A tryptophan sits in a loop of our target, between a glycine and a histidine, in a site that mixes aromatic rings with charged side chains. The target is a carbohydrate-binding protein from a Bacillota bacterium, and our binder is an antibody Fv.

Here is the target: MFKNGVLTPDMVSQGEPVTVEYDGLLSRCGADHIYLHYGFDGWHDSRTIPMSHRPVAGYMATVVADGSEEVNFCFKDSANNWDNNSGWNWNCKIK

Here is the starting design: VH: QVQLVQSGAEVKKPGSSVKVSCKASGYTFTGHLLHWVRQAPGQGLEWIGWIDPEYGIAEYNEKFKGKATITADESTNTAYMELSSLRSEDTAVYYCARFRSRDGRAYWGQGTLVTVSS VL: DIQMTQSPSTLSASVGDRVTITCRSSQSLLSSSGSNLVEWYQQKPGKAPKLLIYKASTLQSGVPARFSGSGSGTEFTLTISSLQPDDFATYYCFQTYSPLYTFGQGTKVEVK

Modelled complex:
């Protein structure tokens, strides 16, 4: 699923890896460091991890789908700007 | 068992700074966000910000940007919140907390009273 | 930021009364999986807050059955079906829809 510069699977099995690719607002505004902020089932067990930058593929991170219903995503840079999809965030369903 | 133990009460003069500590035990410190919450006398709870201790990445409520600085020390399982340029309106109880996780529980420190008076 | 507005700010009640506290959010808190991402906390003077309800309507373990939560989208309610002496406290709604968390301003339930 591609939405507003973010590519994720629509759905994954519980415990499987989820690869998140990002080339949204923060990347286009020239941020030097981008972080994936993620959580489960309504931002439980939230974490913020650095994303790997690849010049052609944009920013990328992989997390384990360690929830029961969904993985929640948004992004931040090192200057405390957020890309939260205009408040909607992004989600990957867990089956 | 999860515990969050905070440093003791502080009395400070306006213009100074204070650093409140929160020592975590009973869980993997780097595996969870740790939050700070303020409560001024007779007032409600206000979320200040969080830190991810593994990477030292913090985020703040806009109201507290420039006032609060949240840090963590993995080697001692301790989070810190520093308040700068203290004013009388910074007088409050400050809590550290680990919000509800998949284990179904939320954990709070005992609170630290910071009093700012001339 | 998501704003959380509670009403009333203060409520006077007697033991045995049915107490209702309302929380309204500035945007929908309904997740893509269908959960309402609101929690309710109870706080007594000098004590840390205690979680009562999560996902708008699910009771935390060990919380008495007289507490219940309801609502969806932008409006949520905490109900105490028969107020007990232990229930005089301040209650806060709390949103977890955003990683920039927000408390309501609180509702103090006090003796009439």
């Amino acid at each position: 699923m591609f939405k507003n510069g973010v590519l994720t699977p629509d759905m994954v099995s519980q415990g499987e890896p989820v690869t998140v690719e990002y080339d949204g607002l923060l990347s286009r505004c020239g941020a030097d460091h981008i972080y994936l902020h993620y959580g489960f089932d309504g931002w439980h067990d939230s974490r913020t991890i650095p994303m790997s930058h690849r010049p052609v593929a944009g920013y990328m991170a992989t997390v384990v789908a360690d929830g029961s219903e969904e993985v929640n995503f948004c992004f931040k840079d090192s200057a405390n700007n957020w890309d939260n999809n205009s408040g909607w965030n992004w989600n990957c369903k867990i089956k | 068992q999860v515990q969050l133990v905070q440093s003791g009460a502080e009395v400070k003069k306006p213009g100074s700074s204070v650093k409140v500590s929160c020592k975590a035990s009973g869980y993997t410190f780097t595996g969870h966000l740790l939050h700070w919450v303020r409560q001024a006398p007779g007032q409600g709870l206000e979320w200040i910000g969080w830190i991810d201790p593994e990477y030292g990445i913090a985020e703040y409520n806009e109201k507290f940007k420039g006032k609060a600085t949240i840090t963590a020390d993995e080697s001692t399982n301790t989070a810190y919140m520093e308040l700068s340029s203290l004013r009388s309106e910074d007088t409050a109880v400050y809590y550290c907390a680990r919000f509800r996780s998949r284990d179904g529980r939320a954990y709070w420190g005992q609170g630290t009273l910071v009093t700012v008076s001339s | 930021d998501i704003q959380m507005t509670q009403s009333p700010s203060t409520l006077s009640a007697s033991v045995g009364d049915r107490v209702t506290i309302t929380c309204r959010s500035s945007q929908s808190l309904l997740s893509s999986s269908g959960s309402n991402l609101v929690e309710w906390y109870q706080q007594k003077p000098g004590k840390a807050p205690k979680l009562l309800i999560y996902k708008a309507s699910t009771l935390q373990s060990g919380v008495p059955a007289r507490f219940s939560g309801s609502g969806s989208g932008t409006e949520f309610t905490l109900t105490i079906s028969s107020l007990q002496p232990d229930d005089f406290a301040t209650y806060y709604c709390f949103q977890t829809y955003s990683p920039l968390y927000t408390f309501g301003q609180g509702t103090k339930v006090e003796v009439k």

Binder residues carry H: or L: for the heavy or light chain, and target residues have no prefix. Numbering runs sequentially along each chain, with no antibody scheme. Every structure and outcome here is a computed view of the interface, not a laboratory measurement.

That tryptophan is Trp43, and at the start it meets CDR-L3. CDR-H2 lies across the strands bearing Arg47, Thr48 and Trp82, CDR-H3 reaches His44 and Asp45, and the other light-chain loops face Glu69 and Glu70. We build each mutant on the best design so far, which we call the baseline.

## Mutant 1: H:Ser101 and L:Leu37

H:serine 101 to arginine, with L:leucine 37 to serine: predicted binding is down against the baseline. The original serine, in CDR-H3, only grazes His44 and Asp45, while the leucine, in CDR-L1, rests against Gly42. The mutant cannot be placed reliably. Added bulk or lost packing could be responsible, and we keep neither edit.

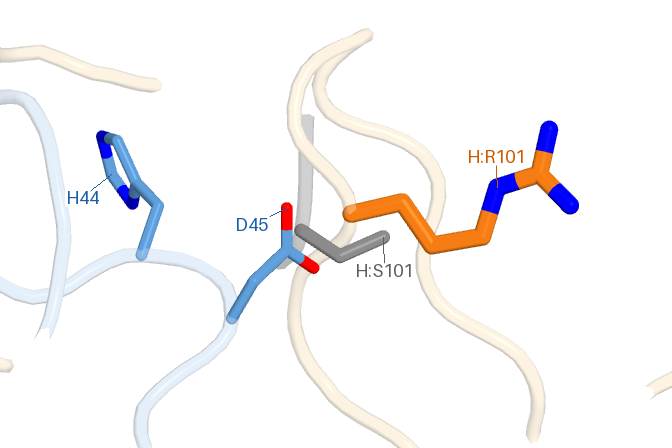
H:serine 101 to arginine beside His44 and Asp45, with the old side chain gray, the new one orange and target residues blue. In every panel, a dashed line is a polar contact in that particular model; the description keeps to bonds found in a majority of the models.

## Mutant 2: L:Ser32

Carrying L:serine 32 to arginine, the binder forms a weaker predicted interaction than the baseline does. This CDR-L1 serine hydrogen-bonds to Glu70. An arginine might seem a natural partner for that acid, but no dependable structure emerges. Perhaps the spot suits a short polar group better than a long charged one.

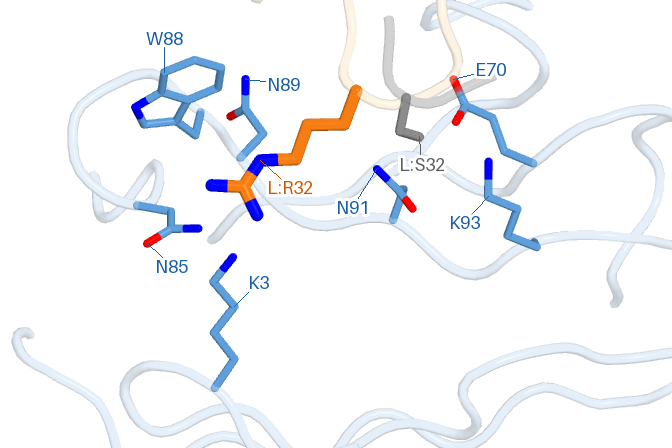
L:serine 32 to arginine, with target residues including Lys3, Glu70, Asn91 and Lys93.

## Mutant 3: L:Tyr101

According to the prediction, the L:tyrosine 101 to leucine mutant binds worse than the baseline. The tyrosine, in CDR-L3, only brushes Trp43 and Ser46, and the mutant's placement is uncertain. Such light contact doesn't explain the loss, though the ring may help support its own loop.

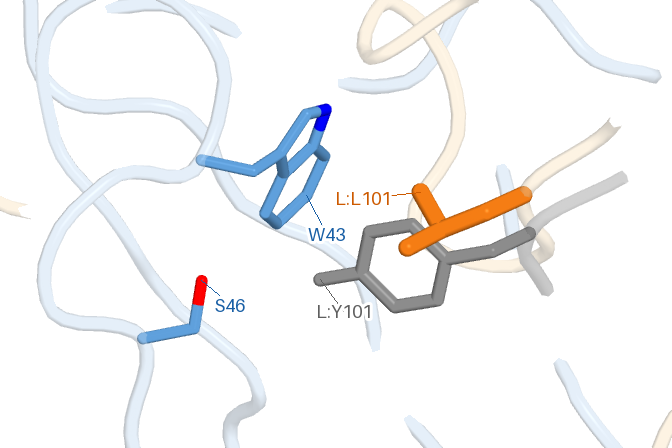
L:tyrosine 101 to leucine near Trp43 and Ser46.

## Mutant 4: H:Asp52

H:aspartate 52 to leucine: computed binding falls below the baseline. From CDR-H2, the aspartate makes a salt bridge with Arg47 and a hydrogen bond to the Thr48 backbone. We have no trustworthy structure for the mutant, but a leucine side chain can supply neither interaction, which probably accounts for the drop.

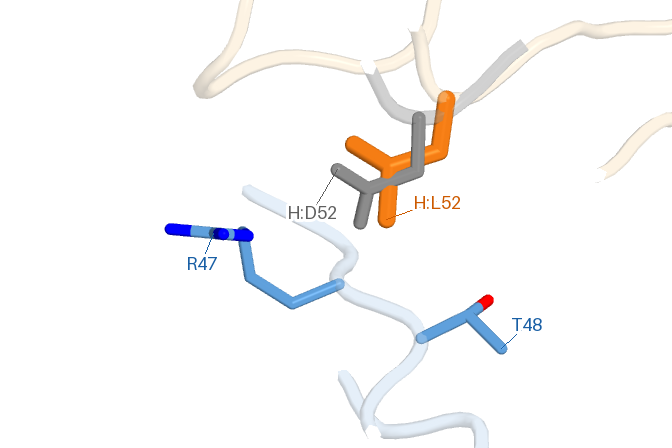
H:aspartate 52 to leucine beside Arg47 and Thr48.

## Mutant 5: L:Lys55

With L:lysine 55 to arginine, the modelled interaction is stronger than the baseline's. The lysine, in CDR-L2, forms a salt bridge with Glu69. Arginine keeps that bridge and also lies against the glutamate, so its broad, flat tip may fit better.

Elsewhere, H:His32 gains a hydrogen bond to Asp45, and L:Ser31 takes over Glu70 as L:Ser32 turns to Asn91. Heavy-chain contacts from H:Trp50 to Thr48 and from H:Ala58 to Lys76 disappear. This mutant becomes our baseline.

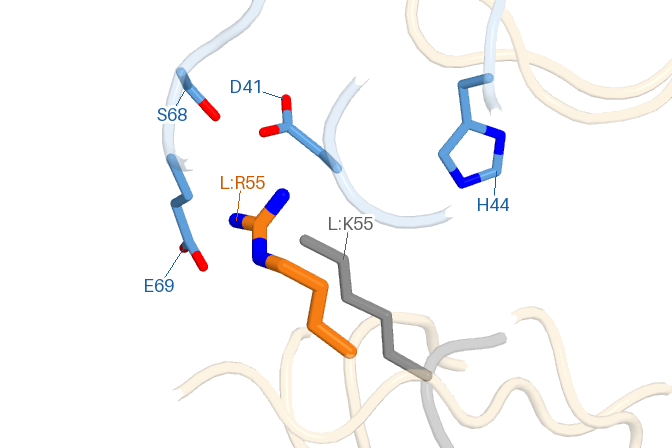
L:lysine 55 to arginine among Asp41, His44, Ser68 and Glu69.

## Mutant 6: L:Thr96 and L:Pro99

The prediction has L:threonine 96 to methionine, with L:proline 99 to tryptophan, binding far worse than the baseline. Both positions are in CDR-L3, where the threonine touches Gly42 and the proline nestles against His37 and Trp43. The mutant finds no convincing arrangement. Both replacements are larger, so crowding is plausible at either position.

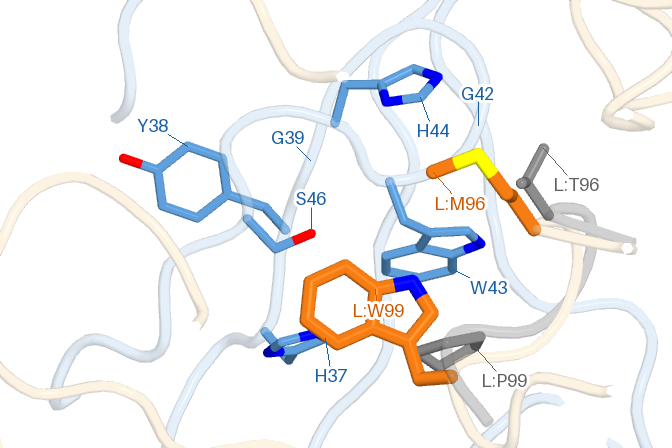
L:proline 99 to tryptophan and L:threonine 96 to methionine, overlaid on the earlier design's pose near His37, Gly42, Trp43 and His44.

## Mutant 7: H:Asp52 and L:Glu39

H:aspartate 52 to proline, with L:glutamate 39 to glycine: predicted binding is far below the baseline. We remove the carboxylate that holds Arg47 and the Thr48 backbone, along with the CDR-L1 side chain that hydrogen-bonds to His44. The resulting complex is uncertain. Proline and glycine could also disturb the binder's backbone, and we cannot divide the blame.

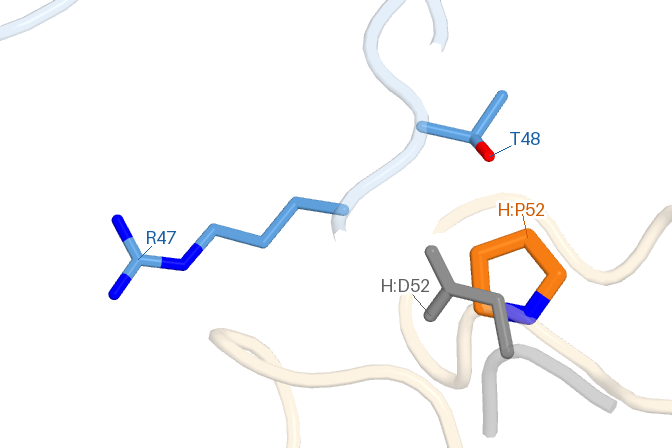
H:aspartate 52 to proline beside Arg47 and Thr48.

## Mutant 8: L:Thr96 and L:Ser98

Carrying L:threonine 96 to isoleucine and L:serine 98 to valine, the binder is expected to interact far more weakly than the baseline. The threonine sits against Gly42, and the serine just reaches Trp43. Both edits trade a CDR-L3 hydroxyl for hydrocarbon bulk. The loop may need small polar residues here, though there is no reliable mutant structure to check.

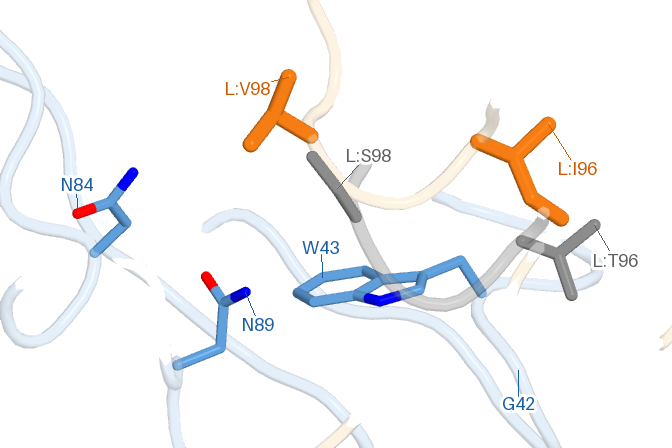
L:threonine 96 to isoleucine and L:serine 98 to valine near Gly42, Trp43, Asn84 and Asn89.

## Mutant 9: H:Asp52 and H:Glu59

According to the prediction, H:aspartate 52 to glutamate, with H:glutamate 59 to phenylalanine, binds better than the baseline. The longer acid at H:52 preserves the bonds to Arg47 and the Thr48 backbone, and adds packing against Thr48. Further along CDR-H2, phenylalanine gives up a hydrogen bond to Trp82 but stays against that ring and reaches Lys76 and Asn80.

H:Trp50 and H:Leu33 gain packing, while the hydrogen bonds that arrived with mutant 5 go. Either edit could be driving the gain, and both enter the baseline.

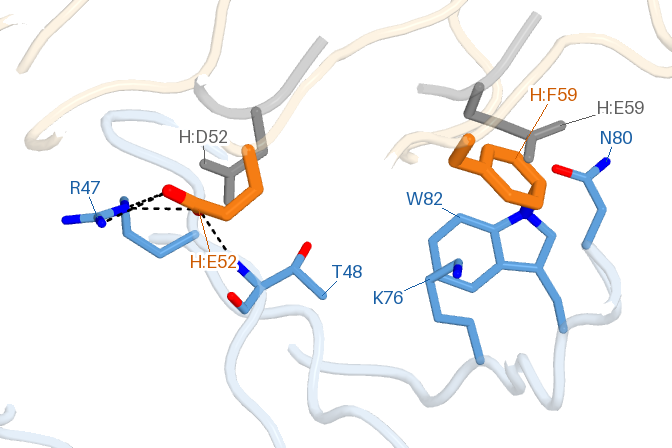
H:glutamate 59 to phenylalanine and H:aspartate 52 to glutamate, with Arg47, Thr48, Lys76, Asn80 and Trp82.

## Mutant 10: H:Leu33 and L:Ser32

H:leucine 33 to aspartate, with L:serine 32 to arginine: computed binding is sharply down from the baseline. In CDR-H1, leucine's packing against Ser46 and Arg47 gives way to hydrogen bonding with Ser46. The new arginine loses serine's bond to Glu70, leans on Asn91 and comes close to Lys3, another positive charge. Repulsion there would also fit mutant 2, although the lost leucine packing may contribute.

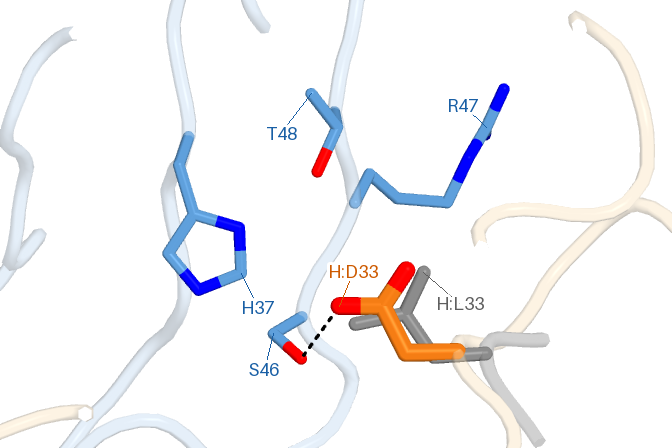
H:leucine 33 to aspartate among His37, Ser46, Arg47 and Thr48.

## Mutant 11: H:Glu52

With H:glutamate 52 to threonine, the predicted interaction is far weaker than the baseline's. Glutamate engages both Arg47 and Thr48, whereas the threonine mutant has no well-defined position on the target. Threonine is polar but short and neutral. Together with the earlier leucine, it suggests that this position needs a negative charge.

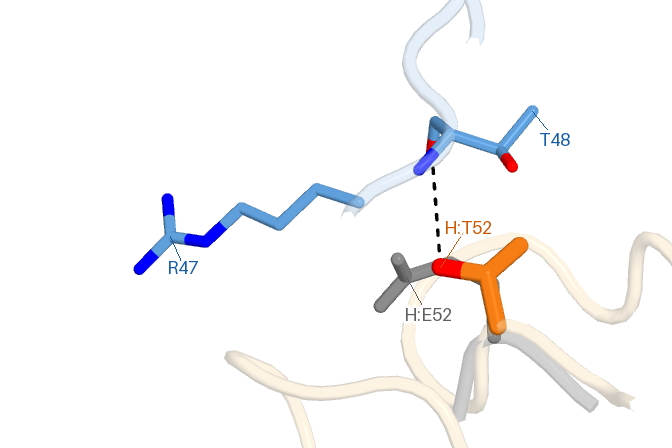
H:glutamate 52 to threonine beside Arg47 and Thr48.

## Mutant 12: L:Pro99

The L:proline 99 to isoleucine mutant is predicted to bind worse than the baseline. Proline contacts His37 and Trp43; isoleucine keeps Trp43 but trades His37 for Trp82. Across the interface, H:Phe59 loses Lys76 and Asn80, and H:Trp50 also loses Lys76. Those losses may outweigh new contacts at Arg47 and Glu70. The baseline keeps its proline.

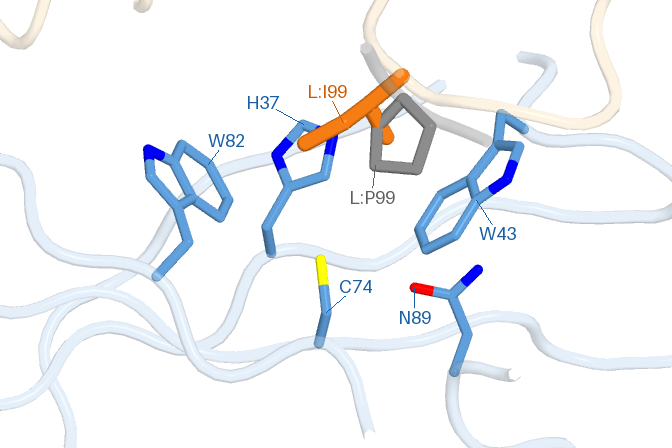
L:proline 99 to isoleucine among His37, Trp43, Cys74 and Trp82.

## Mutant 13: H:Phe59 and L:Pro99

H:phenylalanine 59 to tryptophan, with L:proline 99 to phenylalanine: modelled binding drops far below the baseline. The original residues cover Lys76, Asn80 and Trp82 from the heavy chain, and His37 and Trp43 from the light. With both enlarged, the binder cannot be positioned with confidence. As in mutant 6, an aromatic ring at L:99 may be too big, but neither mutant tests that alone.

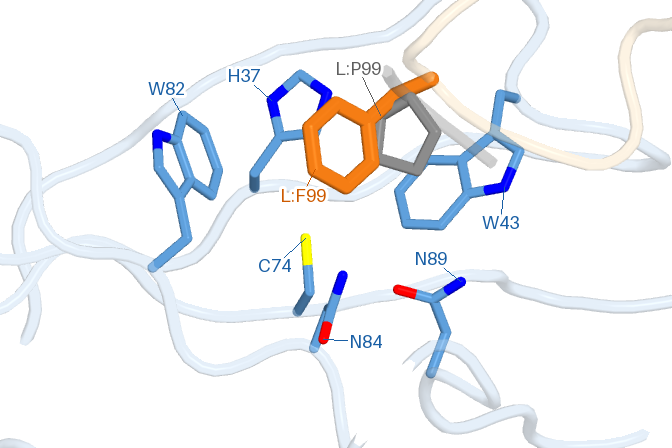
L:proline 99 to phenylalanine among His37, Trp43, Cys74 and Trp82.

## Mutant 14: L:Leu100

Carrying L:leucine 100 to tyrosine, the binder makes a much weaker computed interaction than the baseline. This CDR-L3 leucine rests on Trp82, while tyrosine finds no lasting contact with the target. H:Trp50 and H:Phe59 also lose Lys76, and the H:Gly31 backbone loses its hydrogen bond to Arg47. The larger ring may be unsettling the neighbouring heavy chain.

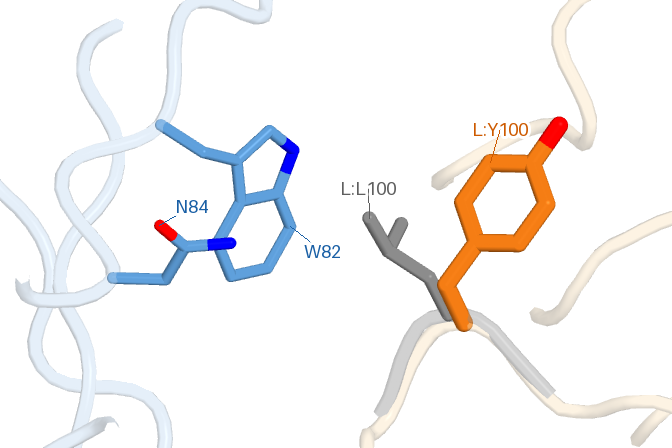
L:leucine 100 to tyrosine near Trp82 and Asn84.

## Mutant 15: L:Tyr97

According to the prediction, the L:tyrosine 97 to phenylalanine mutant binds better than the baseline. The backbone hydrogen bond from this CDR-L3 position to Trp43 survives, and the ring now meets Trp88. Dropping the hydroxyl plausibly lets it settle against that aromatic surface. Meanwhile, H:Arg100 replaces L:Thr96 in hydrogen-bonding to the Gly42 backbone. We carry this edit forward.

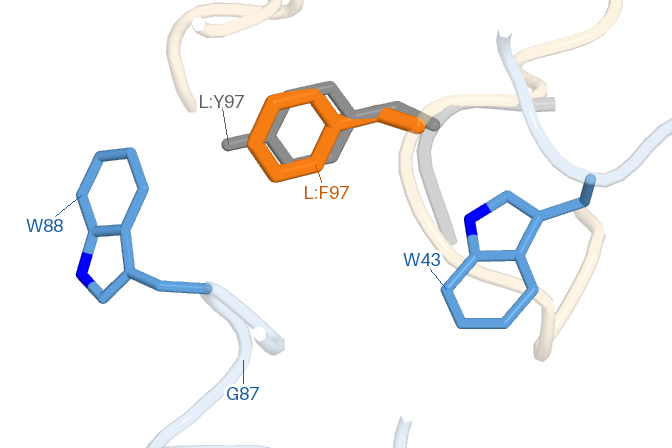
L:tyrosine 97 to phenylalanine beside Trp43, Gly87 and Trp88.

## Mutant 16: H:Leu33 and L:Pro99

H:leucine 33 to isoleucine, with L:proline 99 to isoleucine: predicted binding is down against the baseline. H:Ile33 keeps Ser46 and adds Arg47, while L:Ile99 touches His37, Trp43 and Trp82, just as proline now does. These local contacts don't explain the decline. Further out, the light chain gains contacts at Glu70 and Asp41, but the heavy chain loses packing at Thr48, Lys76 and Asn80, partly echoing mutant 12.

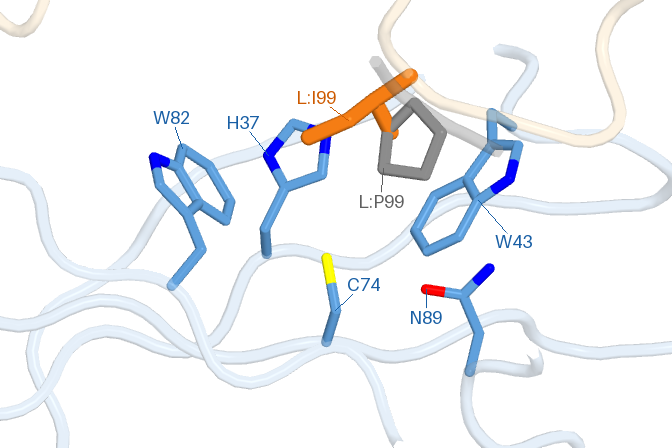
L:proline 99 to isoleucine with His37, Trp43, Cys74, Trp82 and Asn89.

## Mutant 17: H:Phe59 and L:Pro99

With H:phenylalanine 59 to glutamate and L:proline 99 to isoleucine, the modelled interaction is stronger than the baseline's. The restored glutamate gives up packing against Lys76, Asn80 and Asn81, but stays on Trp82 and hydrogen-bonds to it again. Isoleucine retains His37, Trp43 and Trp82 and adds Cys74. Elsewhere, CDR-L1 gains hydrogen bonds to Glu70 and His44, H:Arg102 reaches Phe40, and some packing around CDR-H2 goes.

Both edited positions touch Trp82, so isoleucine may fit better alongside glutamate than alongside phenylalanine. That is an inference, since the glutamate edit is never tested alone. We keep both.

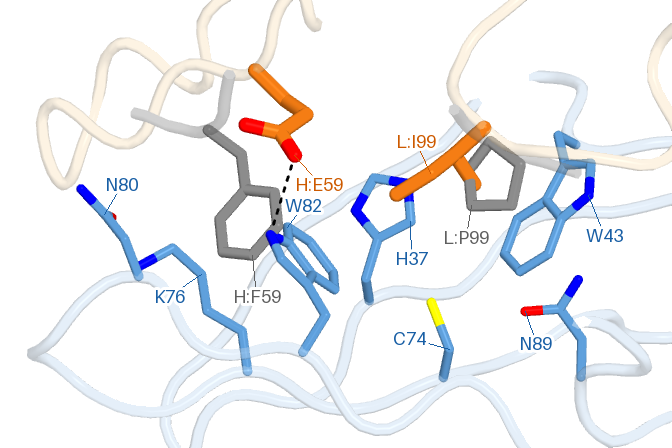
L:proline 99 to isoleucine and H:phenylalanine 59 to glutamate, with His37, Trp43, Cys74, Lys76, Asn80 and Trp82.

## What the predictions favor

Mutant 17 is our best design, with a confidently modelled interface and far better predicted binding than the start. It carries H:Glu52, L:Arg55, L:Phe97 and L:Ile99, with H:Glu59 back as it began.

Here is its sequence: VH: QVQLVQSGAEVKKPGSSVKVSCKASGYTFTGHLLHWVRQAPGQGLEWIGWIEPEYGIAEYNEKFKGKATITADESTNTAYMELSSLRSEDTAVYYCARFRSRDGRAYWGQGTLVTVSS VL: DIQMTQSPSTLSASVGDRVTITCRSSQSLLSSSGSNLVEWYQQKPGKAPKLLIYRASTLQSGVPARFSGSGSGTEFTLTISSLQPDDFATYYCFQTFSILYTFGQGTKVEVK

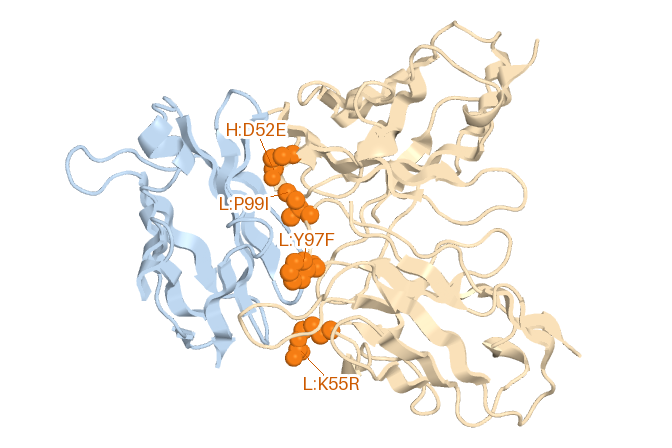
The whole final complex, with the target pale blue, the binder pale orange and side chains that differ from the start as orange spheres.

So what does this target want? At its charged residues, the predictions favor an acid at H:52 facing Arg47 and the Thr48 backbone, and arginine over lysine at L:55 facing Glu69. H:Arg100 and H:Arg102 hold the loop around His44 and Asp45, though no mutant tests them.

Around the tryptophans, they favor a close nonpolar fit: phenylalanine at L:97 against Trp88, leucine retained at L:100, and a compact aliphatic residue at L:99 against Trp43 and Trp82. Choose L:99 together with H:59, since isoleucine comes out ahead only when paired with glutamate there. Near Glu70 and Asn91, they favor a small polar serine at L:32.

They disfavor a neutral residue at H:52, arginine at L:32, tyrosine at L:100 and leucine in place of L:Tyr101. On the less direct evidence of paired edits, they also warn against larger hydrophobic residues at L:96 and aromatic rings at L:99.